User: What does a nanobody need to grip a helical surface where oily side chains lie among polar and charged ones? The target is a Chloroflexota protein annotated as CDP-paratose 2-epimerase, possibly just one domain.

Target sequence: MAIRKILDLLSLYQTFVLEREAIIGEPIDLVFSFFSDASNLEVLTPKWLKFKILTEFPIVMKRNVKIDYKLKLHGFPIKWRSGITAWEPPYRFVDEQINGPYIKWIHTHEFSESTKGILIKDRIEYQVLGGMFTNFLYVAKQLDRIFDYRKKKMEEFFNKT

Starting nanobody: QVQLQESGGGLVQAGGSLRLSCTVSGRTPSYLAMGWFRQAAGKGREFVAAMNIINGRTYHTDSVKGRFTISKDSAKNTMYLQMNSLKPEDTAVYYCAHNFYVDPNGKIIPPDNWGQGTQVTVSS

Predicted starting complex, target first:
Amino acid sequence: MAIRKILDLLSLYQTFVLEREAIIGEPIDLVFSFFSDASNLEVLTPKWLKFKILTEFPIVMKRNVKIDYKLKLHGFPIKWRSGITAWEPPYRFVDEQINGPYIKWIHTHEFSESTKGILIKDRIEYQVLGGMFTNFLYVAKQLDRIFDYRKKKMEEFFNKT
Amino acid sequence: QVQLQESGGGLVQAGGSLRLSCTVSGRTPSYLAMGWFRQAAGKGREFVAAMNIINGRTYHTDSVKGRFTISKDSAKNTMYLQMNSLKPEDTAVYYCAHNFYVDPNGKIIPPDNWGQGTQVTVSS
């Protein structure tokens, strides 16, 4: 059995999941267009990350489009490339890391009608170097901070419900 | 209710300039985009220009690109359309619109809230 298989079994197989929900009282096409527009991502991301999209606008959103961006973490510059692997307007799209700080990063965005408005579901499946220890000591907390900020900005922008 | 009030229309000679204003009042639950549509006599309403309030990105229809400039004054809750080099073809009722969106592909998610409109007439 290859050493890589053993290491993968012991340290790198664990997939962590972050799930977040929100309800927005706007029409589904408007909601989908807002969240699928990469130019809005900079304002939904905390300023301490120094997040910036490097790909020139306008970005034509469709399956297989690639988006490059940068951020700073503790003063260190990080570049990230994502790809759109599913594009199903107005109900769903998926972005995945092609190159970046994670071993795996898959972000599923779902939009559906509910009795209270448009239900938005974010599901992130991710793997990090160091597995459970790195995740519990650091990564999960940072992702919570990032997605808490995102929710706060969503509420500011939509000012309803 | 959201109230949209346009102003600044009038009669102007070809090549002239006008500045339209749109003031938003009442309860405004979200500010995704604001912009301008126009309707010439006997035609449907068409998109002119918009600003995504969140990221500042602007869109202009091809026939006004380079001639019209959209801007805002956040302190006054007011959007402006500066119209330069006006042509007789620009003659229309201009409507301010709120709560619509221009997606990354250029598709317009139409507004459900309009102002009453302001007449712009460009004479030769």

Model: It has to cover the oily groups while leaving buried polar groups with partners. All structures and outcomes here come from computation, with no experimental test. Residues are numbered sequentially along each chain, without an antibody scheme. Each candidate is compared with the template, the best design so far. Initially that is the starting nanobody, which has no reliably predicted position on the target.

User: What happens with tyrosine 101 to phenylalanine, in the binder's CDR3?

Model: It scores below the template. The ring loses its hydroxyl, but neither version docks convincingly, so contacts cannot explain the loss.

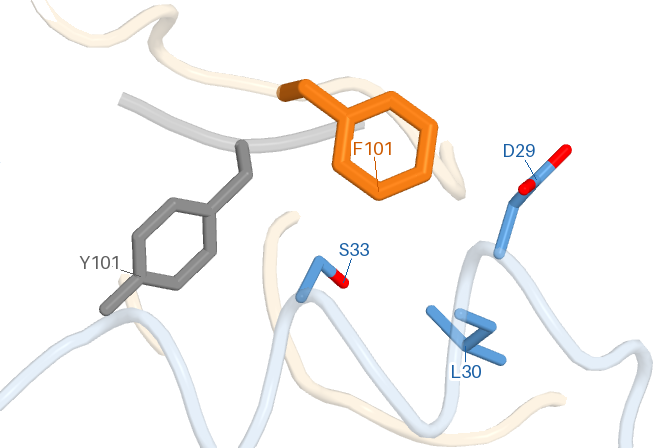
Tyrosine 101 to phenylalanine near target Asp29, Leu30 and Ser33, with the old binder overlaid on the new pose, the old side chain gray, the new one orange and target residues blue. In every panel, a dashed line is a polar contact in that particular model; a bond that most other predictions lack is treated as absent in the text.

User: What about leucine 32 to glycine, isoleucine 54 to lysine, asparagine 99 to valine and asparagine 105 to aspartate together?

Model: This candidate comes out behind in the prediction. The changes span all three CDRs and the pose stays uncertain, so none can be singled out.

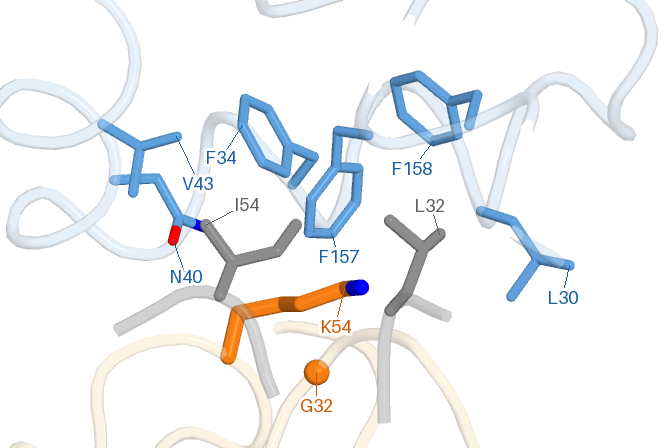
Isoleucine 54 to lysine and leucine 32 to glycine, with target Leu30, Phe34, Asn40, Val43, Phe157 and Phe158.

User: Proline 29 to isoleucine, in CDR1?

Model: That is a predicted loss. Removing proline frees the backbone, but there is no dependable pose to show whether that matters.

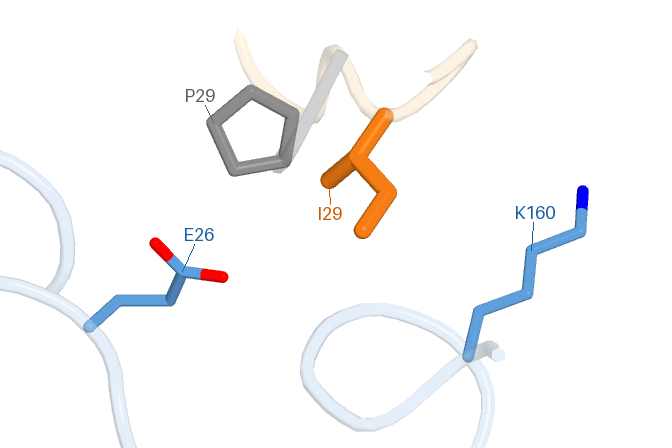
Proline 29 to isoleucine near target Glu26 and Lys160, with the old binder overlaid on the new pose.

User: And proline 104 to arginine, in CDR3?

Model: It is expected to hurt. A rigid residue becomes long and charged, and the binder's placement remains unresolved.

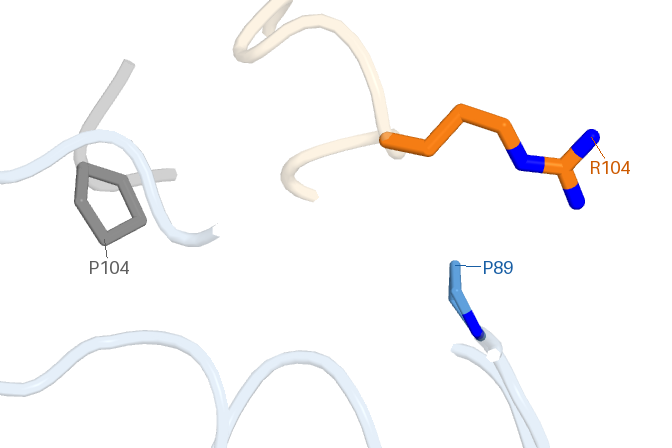
Proline 104 to arginine near target Pro89, with the old binder overlaid on the new pose.

User: How does isoleucine 54 to glutamate fare, in CDR2?

Model: It scores below the template. A charge replaces a hydrophobic group, again with no trustworthy contacts to interpret.

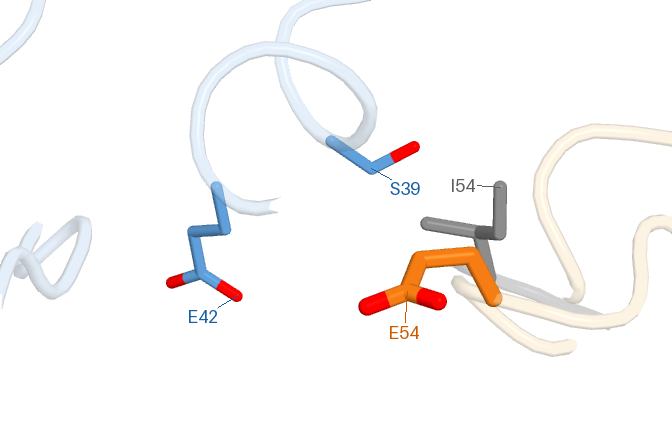
Isoleucine 54 to glutamate near target Ser39 and Glu42, with the old binder overlaid on the new pose.

User: Asparagine 105 to glycine, in CDR3?

Model: This comes out ahead in the prediction and becomes the template. A credible pose now appears, with Gly105 grazing the target's Val60. So light a contact explains little; glycine may instead allow a turn or close approach that a side chain hinders.

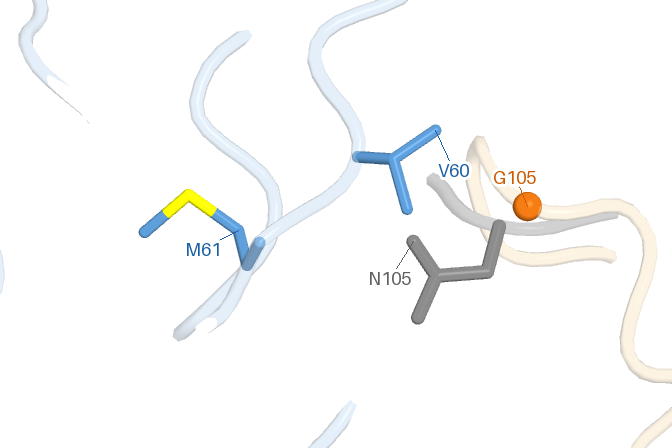
Asparagine 105 to glycine, with target Val60 and Met61.

User: What about combining tyrosine 31 to asparagine, asparagine 99 to aspartate, isoleucine 108 to valine and isoleucine 109 to leucine?

Model: The set is a predicted loss, and the pose becomes uncertain again. In the template's CDR3, Asn99 hydrogen-bonds to target Glu26, and Ile109 rests against target Asp29 and Leu30. The binder's Tyr31 and Ile108 make no consistent contact. Aspartate could repel Glu26, but this candidate does not isolate that effect.

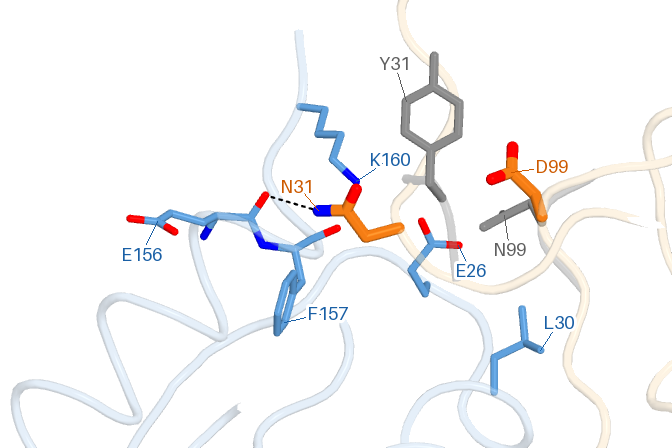
Tyrosine 31 to asparagine and asparagine 99 to aspartate, with target Glu26, Leu30, Glu156, Phe157 and Lys160.

User: And tyrosine 31 to asparagine alone?

Model: It scores above the template and is carried forward. Where tyrosine had no lasting contact, this CDR1 asparagine brushes the target's Phe157, too little to explain the gain. The previous loss therefore probably involves the other three changes.

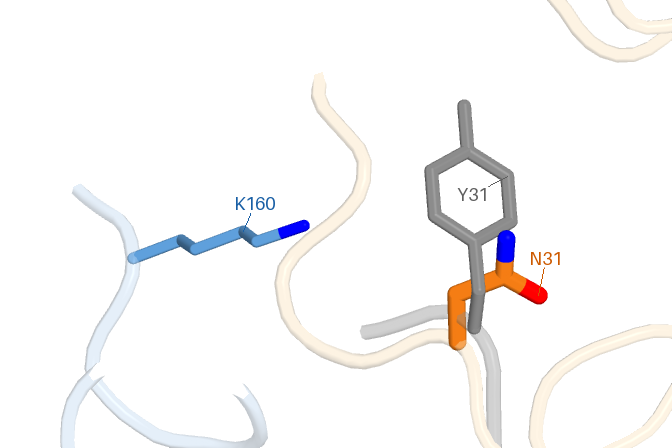
Tyrosine 31 to asparagine, with target Lys160.

User: What does glycine 105 to aspartate do?

Model: It brings a large predicted loss. Glycine sat lightly against target Val60, whereas aspartate leaves no reliable pose. Since asparagine also does worse than glycine, the likely issue is room or backbone shape, perhaps compounded by charge.

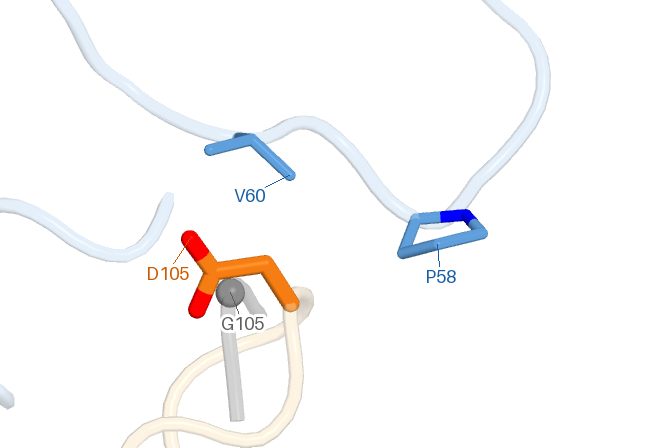
Glycine 105 to aspartate near target Pro58 and Val60, with the variant overlaid on the earlier design's pose.

User: Proline 110 to arginine, in CDR3?

Model: It scores about level, so the template stays. Arginine reaches the target's Pro27 where proline had no steady partner, but the extra contact brings no clear benefit.

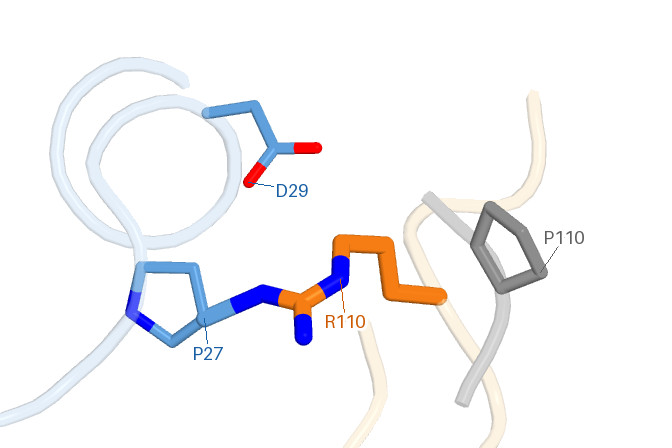
Proline 110 to arginine, with target Pro27 and Asp29.

User: What about isoleucine 54 to phenylalanine, isoleucine 109 to tyrosine, proline 110 to arginine and proline 111 to valine together?

Model: They give a large predicted gain, and all four enter the template. Ile54 lay against the target's Phe34, Val43 and Phe157; the broader phenylalanine keeps those and adds Asn40 and Leu44. Tyr109 retains the contacts with target Asp29 and Leu30 and adds packing and a hydrogen bond with Ser33. Arg110 now forms a salt bridge with target Glu26 and leans on Leu30. Position 111 has no steady contact either way.

Elsewhere, the binder's Leu32 gains target Phe157, its Asn55 meets target Ser39 and bonds to that backbone, and its Asn99 loses the bond to Glu26. Fuller hydrophobic coverage with new polar pairings plausibly explains the gain, but no single change can take the credit.

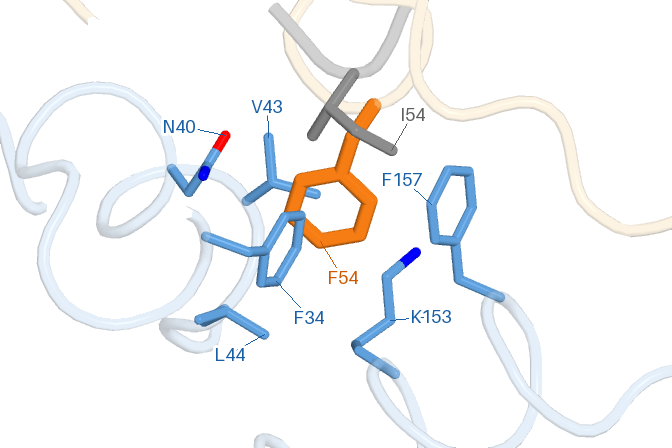
Isoleucine 54 to phenylalanine, with target Phe34, Asn40, Val43, Leu44, Lys153 and Phe157.

User: Phenylalanine 54 to glutamine?

Model: The candidate falls far behind in the prediction. Glutamine still touches target Val43 and Phe157 but loses Phe34, Asn40 and Leu44. The binder's Tyr101 gains a bond to the backbone of target Ser33, but Leu32 leaves target Leu30, and Asn52 and Asn55 lose bonds to target Asn40 and the Ser39 backbone. This patch appears to need a large nonpolar group, which may also steady neighboring contacts.

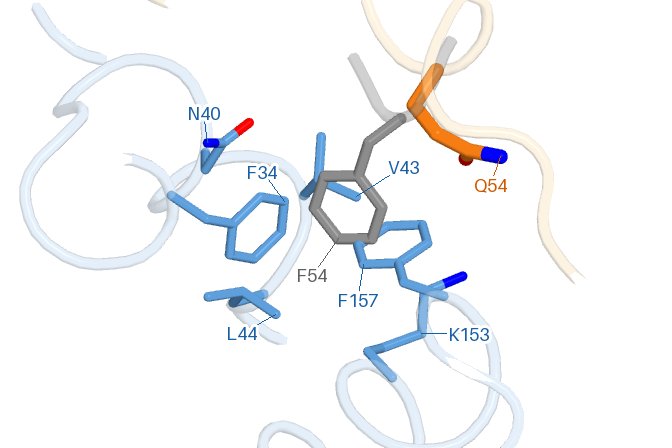
Phenylalanine 54 to glutamine, with target Phe34, Asn40, Val43, Leu44, Lys153 and Phe157.

User: How about tyrosine 101 to histidine?

Model: That is expected to hurt. Tyrosine lies across the target's Leu30, Ser33 and Phe34 and hydrogen-bonds to Asp37 and Asn40. Histidine touches and bonds to Ser33 and Asp37 but gives up the rest. The binder's Pro104 gains a backbone bond with target Ile59, while Tyr109 stops packing against target Asp29 and Leu30, and Asn55 against Ser39. The smaller, more polar ring seems unable to replace the hydrophobic coverage.

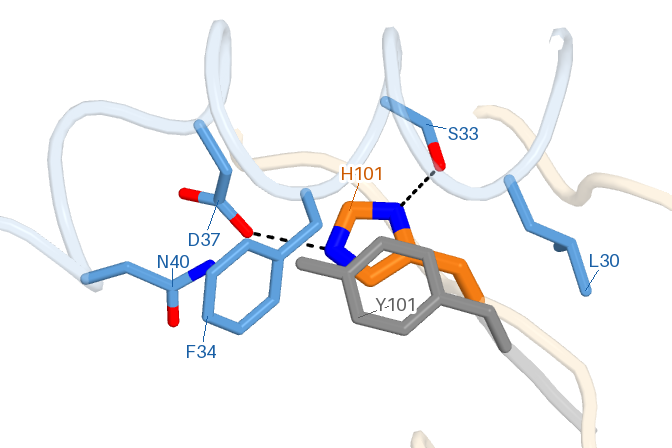
Tyrosine 101 to histidine, with target Leu30, Ser33, Phe34, Asp37 and Asn40.

User: And tyrosine 101 to glycine?

Model: It scores below the template. Only a faint contact with target Leu30 remains at this position. The binder's Arg110 shifts toward target Pro27 and Asp29, trading its Glu26 salt bridge for one with Asp29, and Asn55 loses its bond to the Ser39 backbone. With the phenylalanine and histidine results, this suggests that both tyrosine's ring and its hydroxyl matter.

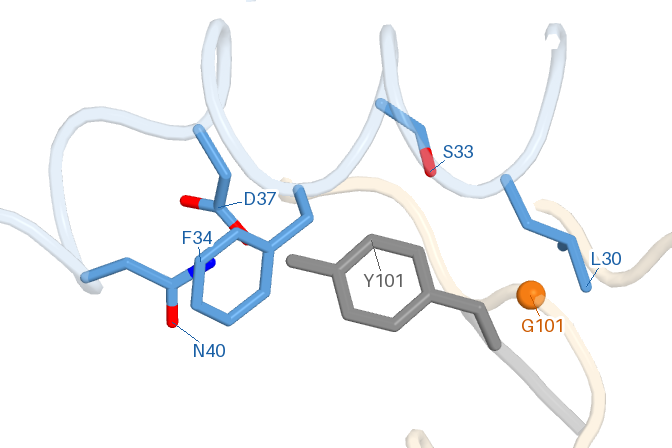
Tyrosine 101 to glycine, with target Leu30, Ser33, Phe34, Asp37 and Asn40.

User: Isoleucine 53 to leucine, in CDR2?

Model: The prediction is essentially unchanged, and the template keeps isoleucine. Leucine just reaches target Phe157, where isoleucine had no regular contact, so this looks like a similar side chain at the interface's edge.

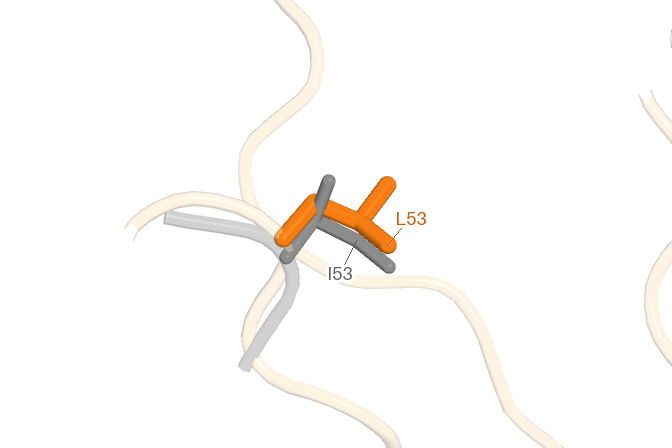
Isoleucine 53 to leucine, with no target residue near enough to draw.

User: Which design is best overall?

Model: The template carrying Asn31, Phe54, Gly105, Tyr109, Arg110 and Val111. It scores far above the start, though its modelled interface is only moderately confident.

Final sequence: QVQLQESGGGLVQAGGSLRLSCTVSGRTPSNLAMGWFRQAAGKGREFVAAMNIFNGRTYHTDSVKGRFTISKDSAKNTMYLQMNSLKPEDTAVYYCAHNFYVDPGGKIYRVDNWGQGTQVTVSS

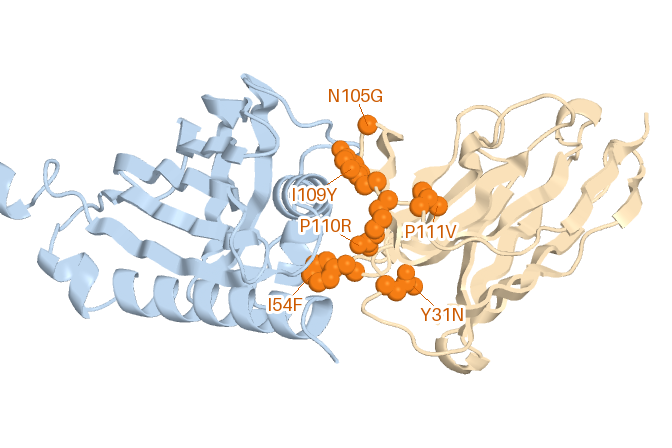
The final complex, with the target pale blue, the binder pale orange and side chains that differ from the start as orange spheres.

User: What does this target want from a binder?

Model: The predictions favor hydrophobic coverage of its helices, bordered by polar partners. A large nonpolar ring at binder position 54 covers target Phe34, Val43, Leu44 and Phe157, while the binder's Leu32 lies against Leu30, Phe34, Phe157 and Phe158. Tyrosine at 101 combines packing with hydrogen bonds to target Asp37 and Asn40, and glycine is preferred at 105.

Around these, the binder's Asn52 and Asn55 bond to target Asn40, with Asn55 also holding Ser39. Its Arg57 meets target Phe57, and its Pro104 meets Asp37 and Ile59. Tyr109 bonds to target Ser33 and Arg110 pairs with Glu26, though their gain appears only within a combination.

The predictions argue against polar or charged residues at 54, trimming the tyrosine at 101, and asparagine or aspartate at 105. An extra contact at the rim is not by itself expected to help.